A lysine stood out from a helix of the target, its long, positively charged side chain surrounded by greasy and acidic groups from the binder. The target was a helix-turn-helix transcriptional regulator from Enterobacteriaceae, and the binder was a miniprotein of 71 residues.

The target's sequence was: MNNKKETCYIKAHIERHDITVHVWISASLTEAECSVLELLLKGYNITQISKSRFRSIKTVSFQKYKIYKKLGIHNDITFWVDISLSPYVRIKFSGKDSTFKKCILPCPNYISMQ

The starting design was: GPLEELMPFVAALYEKNPGKGFTSDDLAAIKAMIKADDAADPDDDDADYNDEDMSEYLEFLYNKYLAKLAQ

Predicted complex (target, then binder):
């Protein structure tokens, strides 16, 4: 019996909005890939993931590449658009009132990424 | 960055095998390099370094490296 997961469920709390994001992944992510994806959902970069998981930056970069390919995510900038539209991902928001609200992200100002 | 640390080795392998393929021995050498930087337990192969994924990843990295050199 192999240890691969056929599905992945992630529960992540988004502190700035006091809301929980529930993500169901129907792609074949390994257990480690699910853990890396959880940190990506929380906005961690490769260096922060490397420190949190005690893995080299090279290993994390490889894991991130595989996650992105499996879910159809093209790059960090399009991460949320791509994962939200991915056929392998279902997303649900829940908070204290449990009612889904249309929380539209503000249009970002990209000046800081020159 | 971490991309650039692997590129001398990948470039040397492409020069040895100009037909674009990596042999299993080539992939094993690159996997050993990556694993040598990790502090993970010997039984913890949670990164799943299979040959197919590794070969695709290295080709992706090499193409980005070539694009950077063309600047």

That lysine was Lys58. On one side of it lay the target's loop bearing Arg53, Arg55 and Ser56; on the other, its helix ran on through Thr59, Phe62, Tyr65 and Lys69. Each trial edited the best design so far, which I'll call the incumbent. Nothing was measured in a lab: every structure and outcome was a computed prediction.

We began with Tyr57Phe, in the binder's third helix. The tyrosine lay against the target's Ser61, Phe62 and Tyr65, and hydrogen-bonded to that serine. With Tyr57Phe, predicted binding came out about equal to the incumbent's, so the edit was not kept. Phenylalanine retained those neighbours without the hydrogen bond, and binder Glu5 lost its salt bridge to target Lys58. The hydroxyl was apparently dispensable.

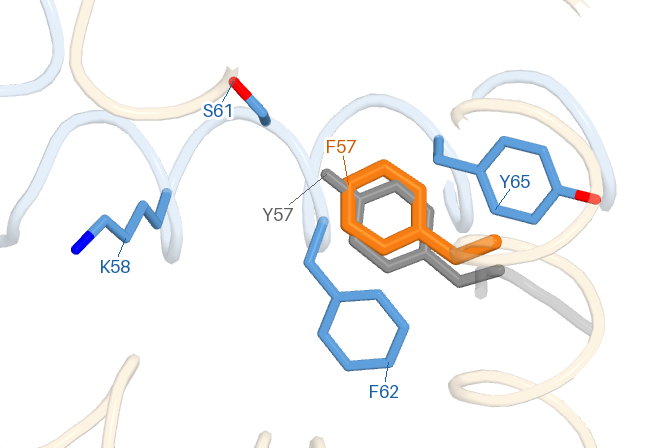
Tyr57Phe, with the old side chain gray, the new one orange, and target Lys58, Ser61, Phe62 and Tyr65 blue. Each close-up shows one of several predicted models, with close polar atoms joined by dashes; the text goes by what most predictions agree on, which may be fewer bonds.

Next came Pro2Glu, in the first helix, where proline rested on the target's Ile57 and Lys58. The edit made for a far worse predicted binder, with no reliable placement on the target. An acid near a lysine may sound attractive, but this spot probably needed a nonpolar surface.

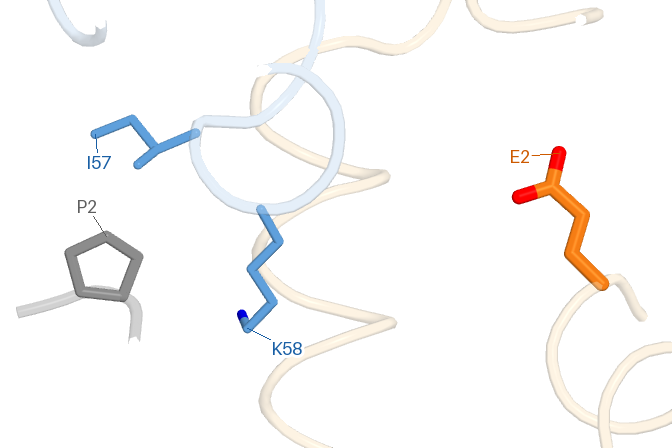
Pro2Glu, laid onto the earlier pose, beside target Ile57 and Lys58.

Ile34Ala shortened a second-helix side chain that leaned on target Lys58. One would have expected this variant to bind far more weakly than the incumbent. No trustworthy complex emerged. A lysine's stem is hydrocarbon, and alanine was presumably too small to cover it.

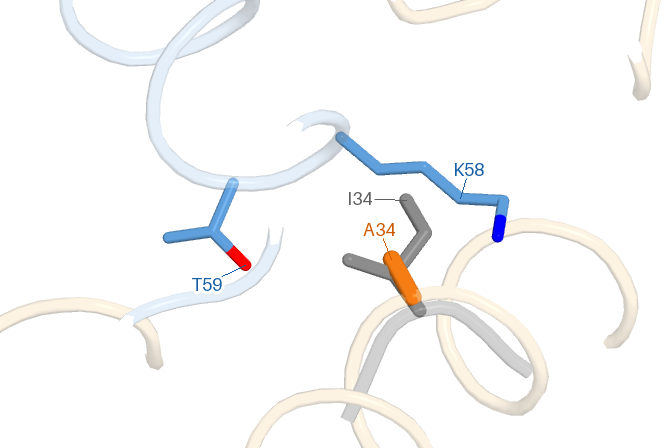
Ile34Ala, with target Lys58 and Thr59.

In the binder's loop following that helix, Asp37Thr replaced an aspartate that formed a salt bridge with the same lysine. Computed binding came out much weaker than the incumbent's, and the binder's position was uncertain. Threonine carries no charge, which suggested that the lysine's tip needed an acidic partner here.

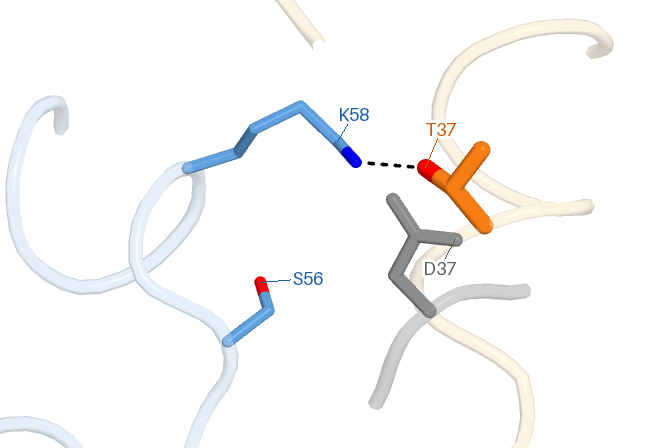
Asp37Thr, near target Ser56 and Lys58.

Farther along the loop came Tyr49Gln. The tyrosine hydrogen-bonded to target Thr59 and pressed against target Phe62. This made for a worse binder in the prediction. Glutamine still reached Phe62 but lost the hydrogen bond, and binder Asp46 lost its salt bridges, despite new backbone hydrogen bonds elsewhere. The ring may have helped hold the loop in place.

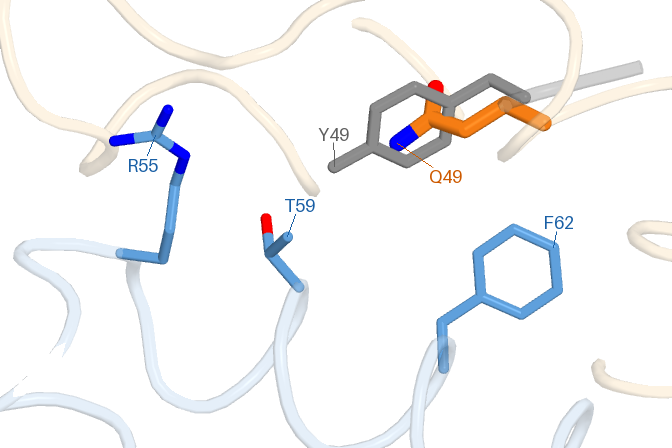
Tyr49Gln, among target Arg55, Thr59 and Phe62.

Asp46Ile changed that very aspartate, which touched the target's Ala32 and paired with its Arg53 and Arg55. The variant was expected to bind far more weakly than the incumbent. It could not be placed with confidence; a greasy side chain would likely have been a poor partner for the arginines.

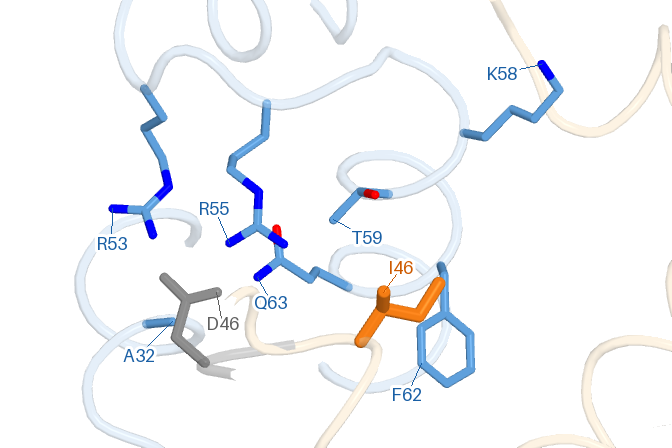
Asp46Ile, laid onto the earlier pose, with target residues including Ala32, Arg53 and Arg55.

Ala40Leu+Tyr49Ser+Phe60Leu altered the binder's loop contacts with target Arg55, Thr59 and Phe62, along with a third-helix contact with target Tyr65. Modelled binding came out weaker than for the incumbent, without a dependable pose. Losing aromatic rings was a plausible cause, though no edit could be blamed individually.

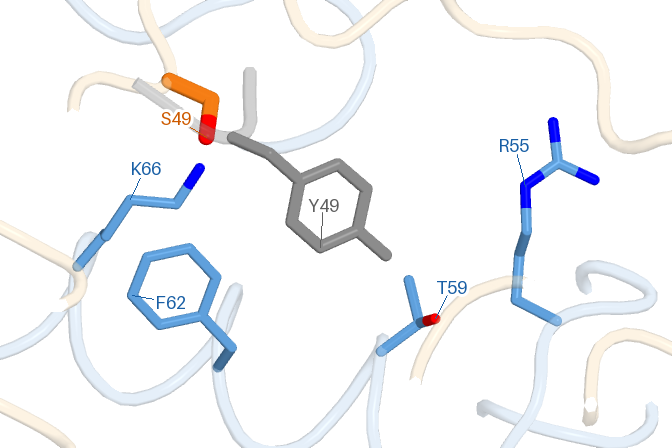
Tyr49Ser, with target Arg55, Thr59, Phe62 and Lys66.

Back in the first helix, Leu6Glu put an acid where leucine had touched target Lys58. It made for a worse predicted binder. The pose moved, and the glutamate met the target's Ile46 and formed a salt bridge with its Lys64. Meanwhile binder Asp38 lost its hydrogen bond to the backbone of target Ser56. The new contacts seemingly did not repay those they displaced.

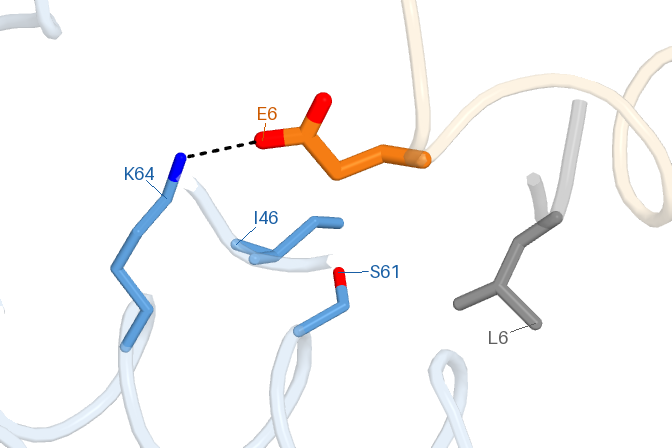
Leu6Glu, with the old binder laid onto the new pose, near target Ile46, Ser61 and Lys64.

Pro2Trp returned to the proline beside target Ile57 and Lys58. One would have expected this variant to bind about as tightly as the incumbent, which remained the starting design. Tryptophan kept those contacts and reached target Ser61, while binder Leu6 came away from Lys58. Set beside the glutamate result, this suggested that the position tolerated bulk better than negative charge.

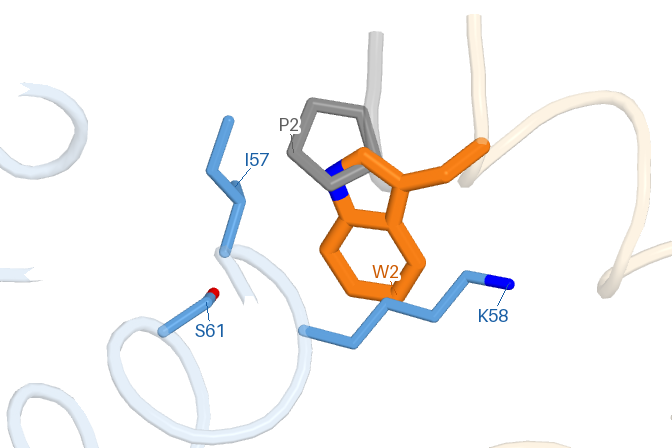
Pro2Trp, against target Ile57, Lys58 and Ser61.

Glu56Asp trimmed one carbon from a third-helix acid that paired with target Lys69. Predicted binding came out stronger, and this variant became the incumbent. Aspartate preserved the salt bridge and also settled against target Tyr65. The shorter side chain probably fitted more snugly while offering the same charge.

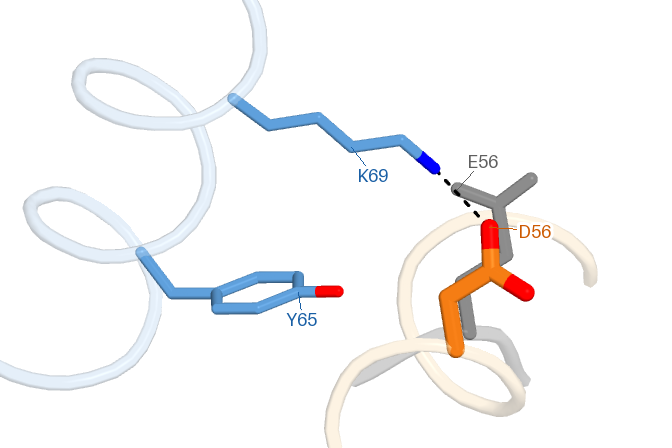
Glu56Asp, with target Tyr65 and Lys69.

On that background came Glu5Phe+Ala39Leu+Tyr49Thr. The first-helix glutamate lay along target Lys58 and paired with its charge; in the loop, the alanine had no lasting contact and the tyrosine met target Thr59 and Phe62. The combination made for a far worse computed binder, with no convincing pose. Loss of the charge, loss of the tyrosine ring or added bulk in the loop could each have contributed.

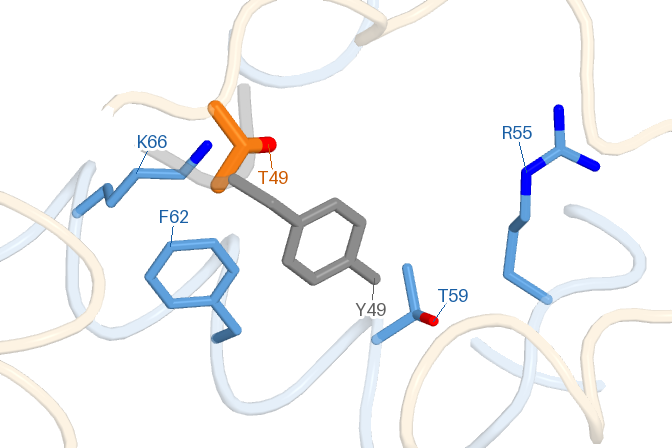
Tyr49Thr, with target Arg55, Thr59, Phe62 and Lys66.

Ala36Glu added an acid at a second-helix position with no regular target contact. The variant was expected to bind more weakly than the incumbent. The glutamate only grazed target Lys58, while binder Asp38 lost its salt bridge to target Arg55 and binder Ala40 drew away from that arginine. Extra charge may have unsettled an already acidic stretch.

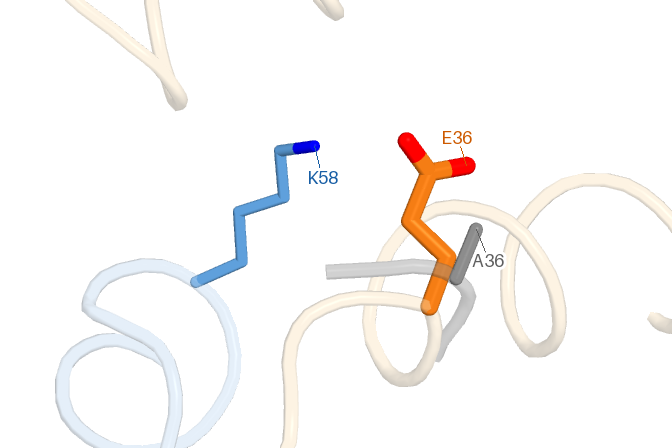
Ala36Glu, beside target Lys58.

Asp37Gly+Ala47Ile+Tyr57Glu changed the loop acid paired with target Lys58, a loop alanine touching target Gln63 and Lys66, and the helical tyrosine over target Ser61, Phe62 and Tyr65. Predicted binding came out far weaker than the incumbent's, and the arrangement was unresolved. That agreed with the earlier loss of binder Asp37, although the other edits might have been costly too.

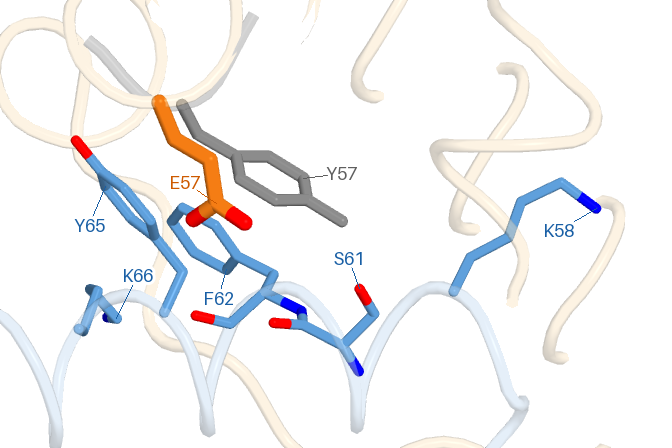
Tyr57Glu, laid onto the earlier pose, with target residues including Ser61, Phe62 and Tyr65.

Met33Phe+Ala39Pro+Leu58Gly involved the binder's second helix, loop and third helix, respectively, at positions with no persistent target contact. Together they made for a far better predicted binder, which became the incumbent. The pose shifted. The new phenylalanine lay against target Lys58 and hydrogen-bonded to it through its own backbone, the proline brushed target Phe54 and Arg55, and the glycine stayed out of steady contact. Binder Leu3 reached target Ile57 and binder Ile34 engaged target Thr59, while binder Glu5 and Asp38 lost their salt bridges. Better enclosure of the lysine or a stiffer loop may have helped, but the credit could not be divided.

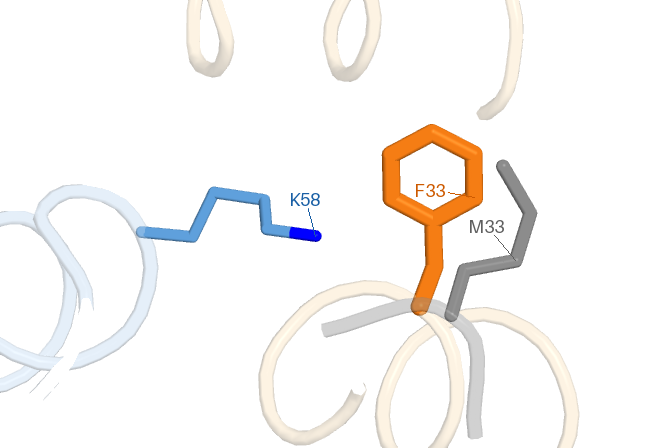
Met33Phe, with target Lys58.

Asp38Gln+Pro39Val+Tyr49Leu then altered the loop. The aspartate touched target Arg55 and hydrogen-bonded to target Ser56 and Thr59, the proline skimmed the target's loop, and the tyrosine rested on target Phe62. One would have expected much weaker binding than the incumbent's. Glutamine kept the bond to Thr59 but lost those to Ser56, valine made no stable contact, and leucine still met Phe62. The lost serine bonds were a likely cause, though not an isolated one.

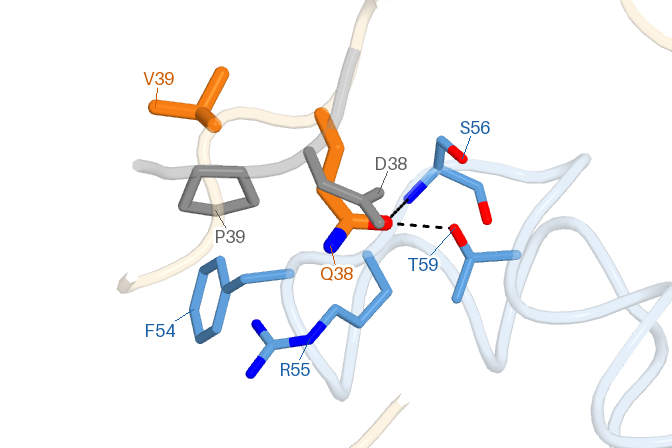
Asp38Gln+Pro39Val, facing target Phe54, Arg55, Ser56 and Thr59.

Another trial combined Asp45Asn+Asp46Ile+Phe60Leu. In the incumbent's loop, Asp45 now paired with target Arg55 and hydrogen-bonded to target Gln63, while Asp46 had no steady partner; binder Phe60 lay on target Tyr65. Modelled binding came out far weaker. Asparagine let go of the target, although isoleucine found target Phe62 and leucine kept Tyr65. Nonpolar contact apparently could not make up for the loop's lost charge, but the edits were not separated in this pose.

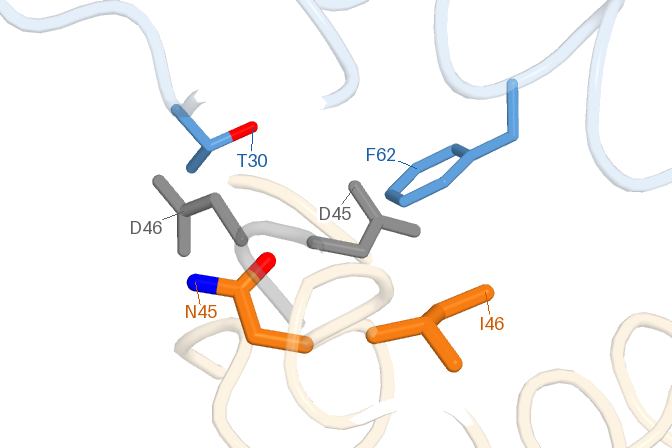
Asp45Asn+Asp46Ile, with the old binder laid onto the new pose, near target Thr30 and Phe62.

Asp38Tyr changed only the loop aspartate that hydrogen-bonded to target Ser56 and Thr59. It made for a far worse predicted binder. The pose moved, and tyrosine lay across target Phe54, Arg55 and Ser56 without those bonds. As with glutamine, a longer, neutral side chain seemed unable to reproduce the compact carboxylate's hydrogen bonding.

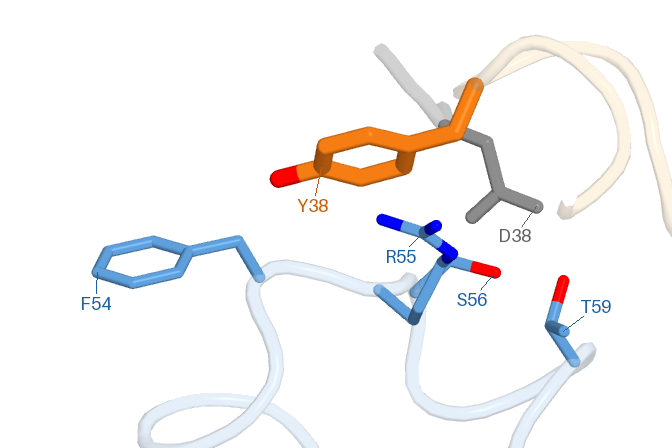
Asp38Tyr, with target Phe54, Arg55, Ser56 and Thr59.

Ile34Glu+Asp53Ile+Tyr57Val replaced the second-helix isoleucine on target Lys58 and Thr59, a third-helix aspartate against target Phe62 and Lys66, and the tyrosine at target Ser61, Phe62 and Tyr65. This variant was expected to bind far more weakly than the incumbent. It gave no reliable structure to inspect, so disrupted packing along the target's helix remained only a guess.

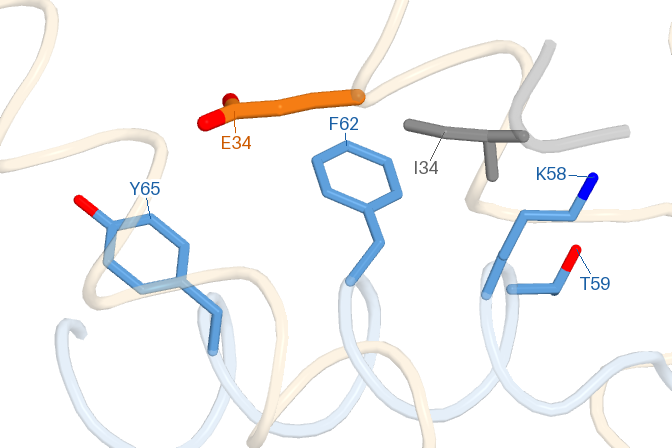
Ile34Glu, laid onto the earlier pose, with target Lys58, Thr59, Phe62 and Tyr65.

The best design overall therefore carried Met33Phe+Ala39Pro+Glu56Asp+Leu58Gly. Its interface was confidently modelled, and it was predicted to bind far better than the start.

Its sequence was: GPLEELMPFVAALYEKNPGKGFTSDDLAAIKAFIKADDPADPDDDDADYNDEDMSDYGEFLYNKYLAKLAQ

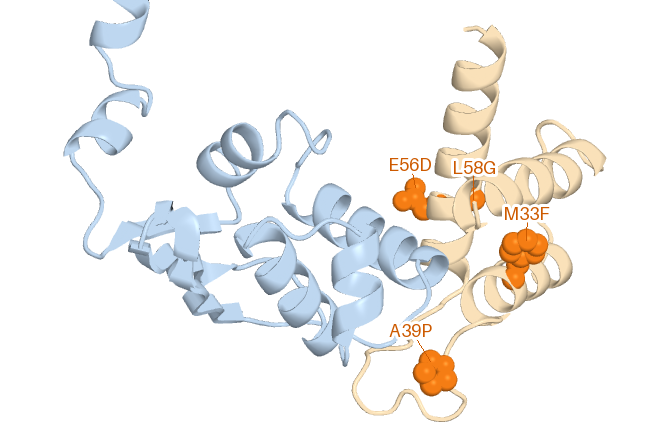
The final complex, with the target pale blue, the binder pale orange and the side chains changed from the start as orange spheres.

So what did this target want? The predictions favored meeting both parts of its Lys58: a charge from binder Asp37 for the tip, and nonpolar surface from binder Pro2 and Ile34 for the stem, joined in the best design by Leu3 and Phe33. They favored a short acid at binder position 38 to hydrogen-bond with target Ser56 and Thr59, and loop aspartates facing target Arg55, supplied first by positions including 46 and finally by 44 and 45.

Along the target's helix, they favored aromatic rings at binder positions 49, 57 and 60 against target Phe62 and Tyr65, although only at 49 was ring removal tested alone, and the hydroxyl at 57 appeared optional. At binder position 56, aspartate was preferred to glutamate opposite target Lys69. The things to avoid, by these predictions, were neutralizing the engaged loop acids, shrinking binder Ile34, and adding glutamates at binder positions 2, 6 or 36 merely because a lysine lay nearby.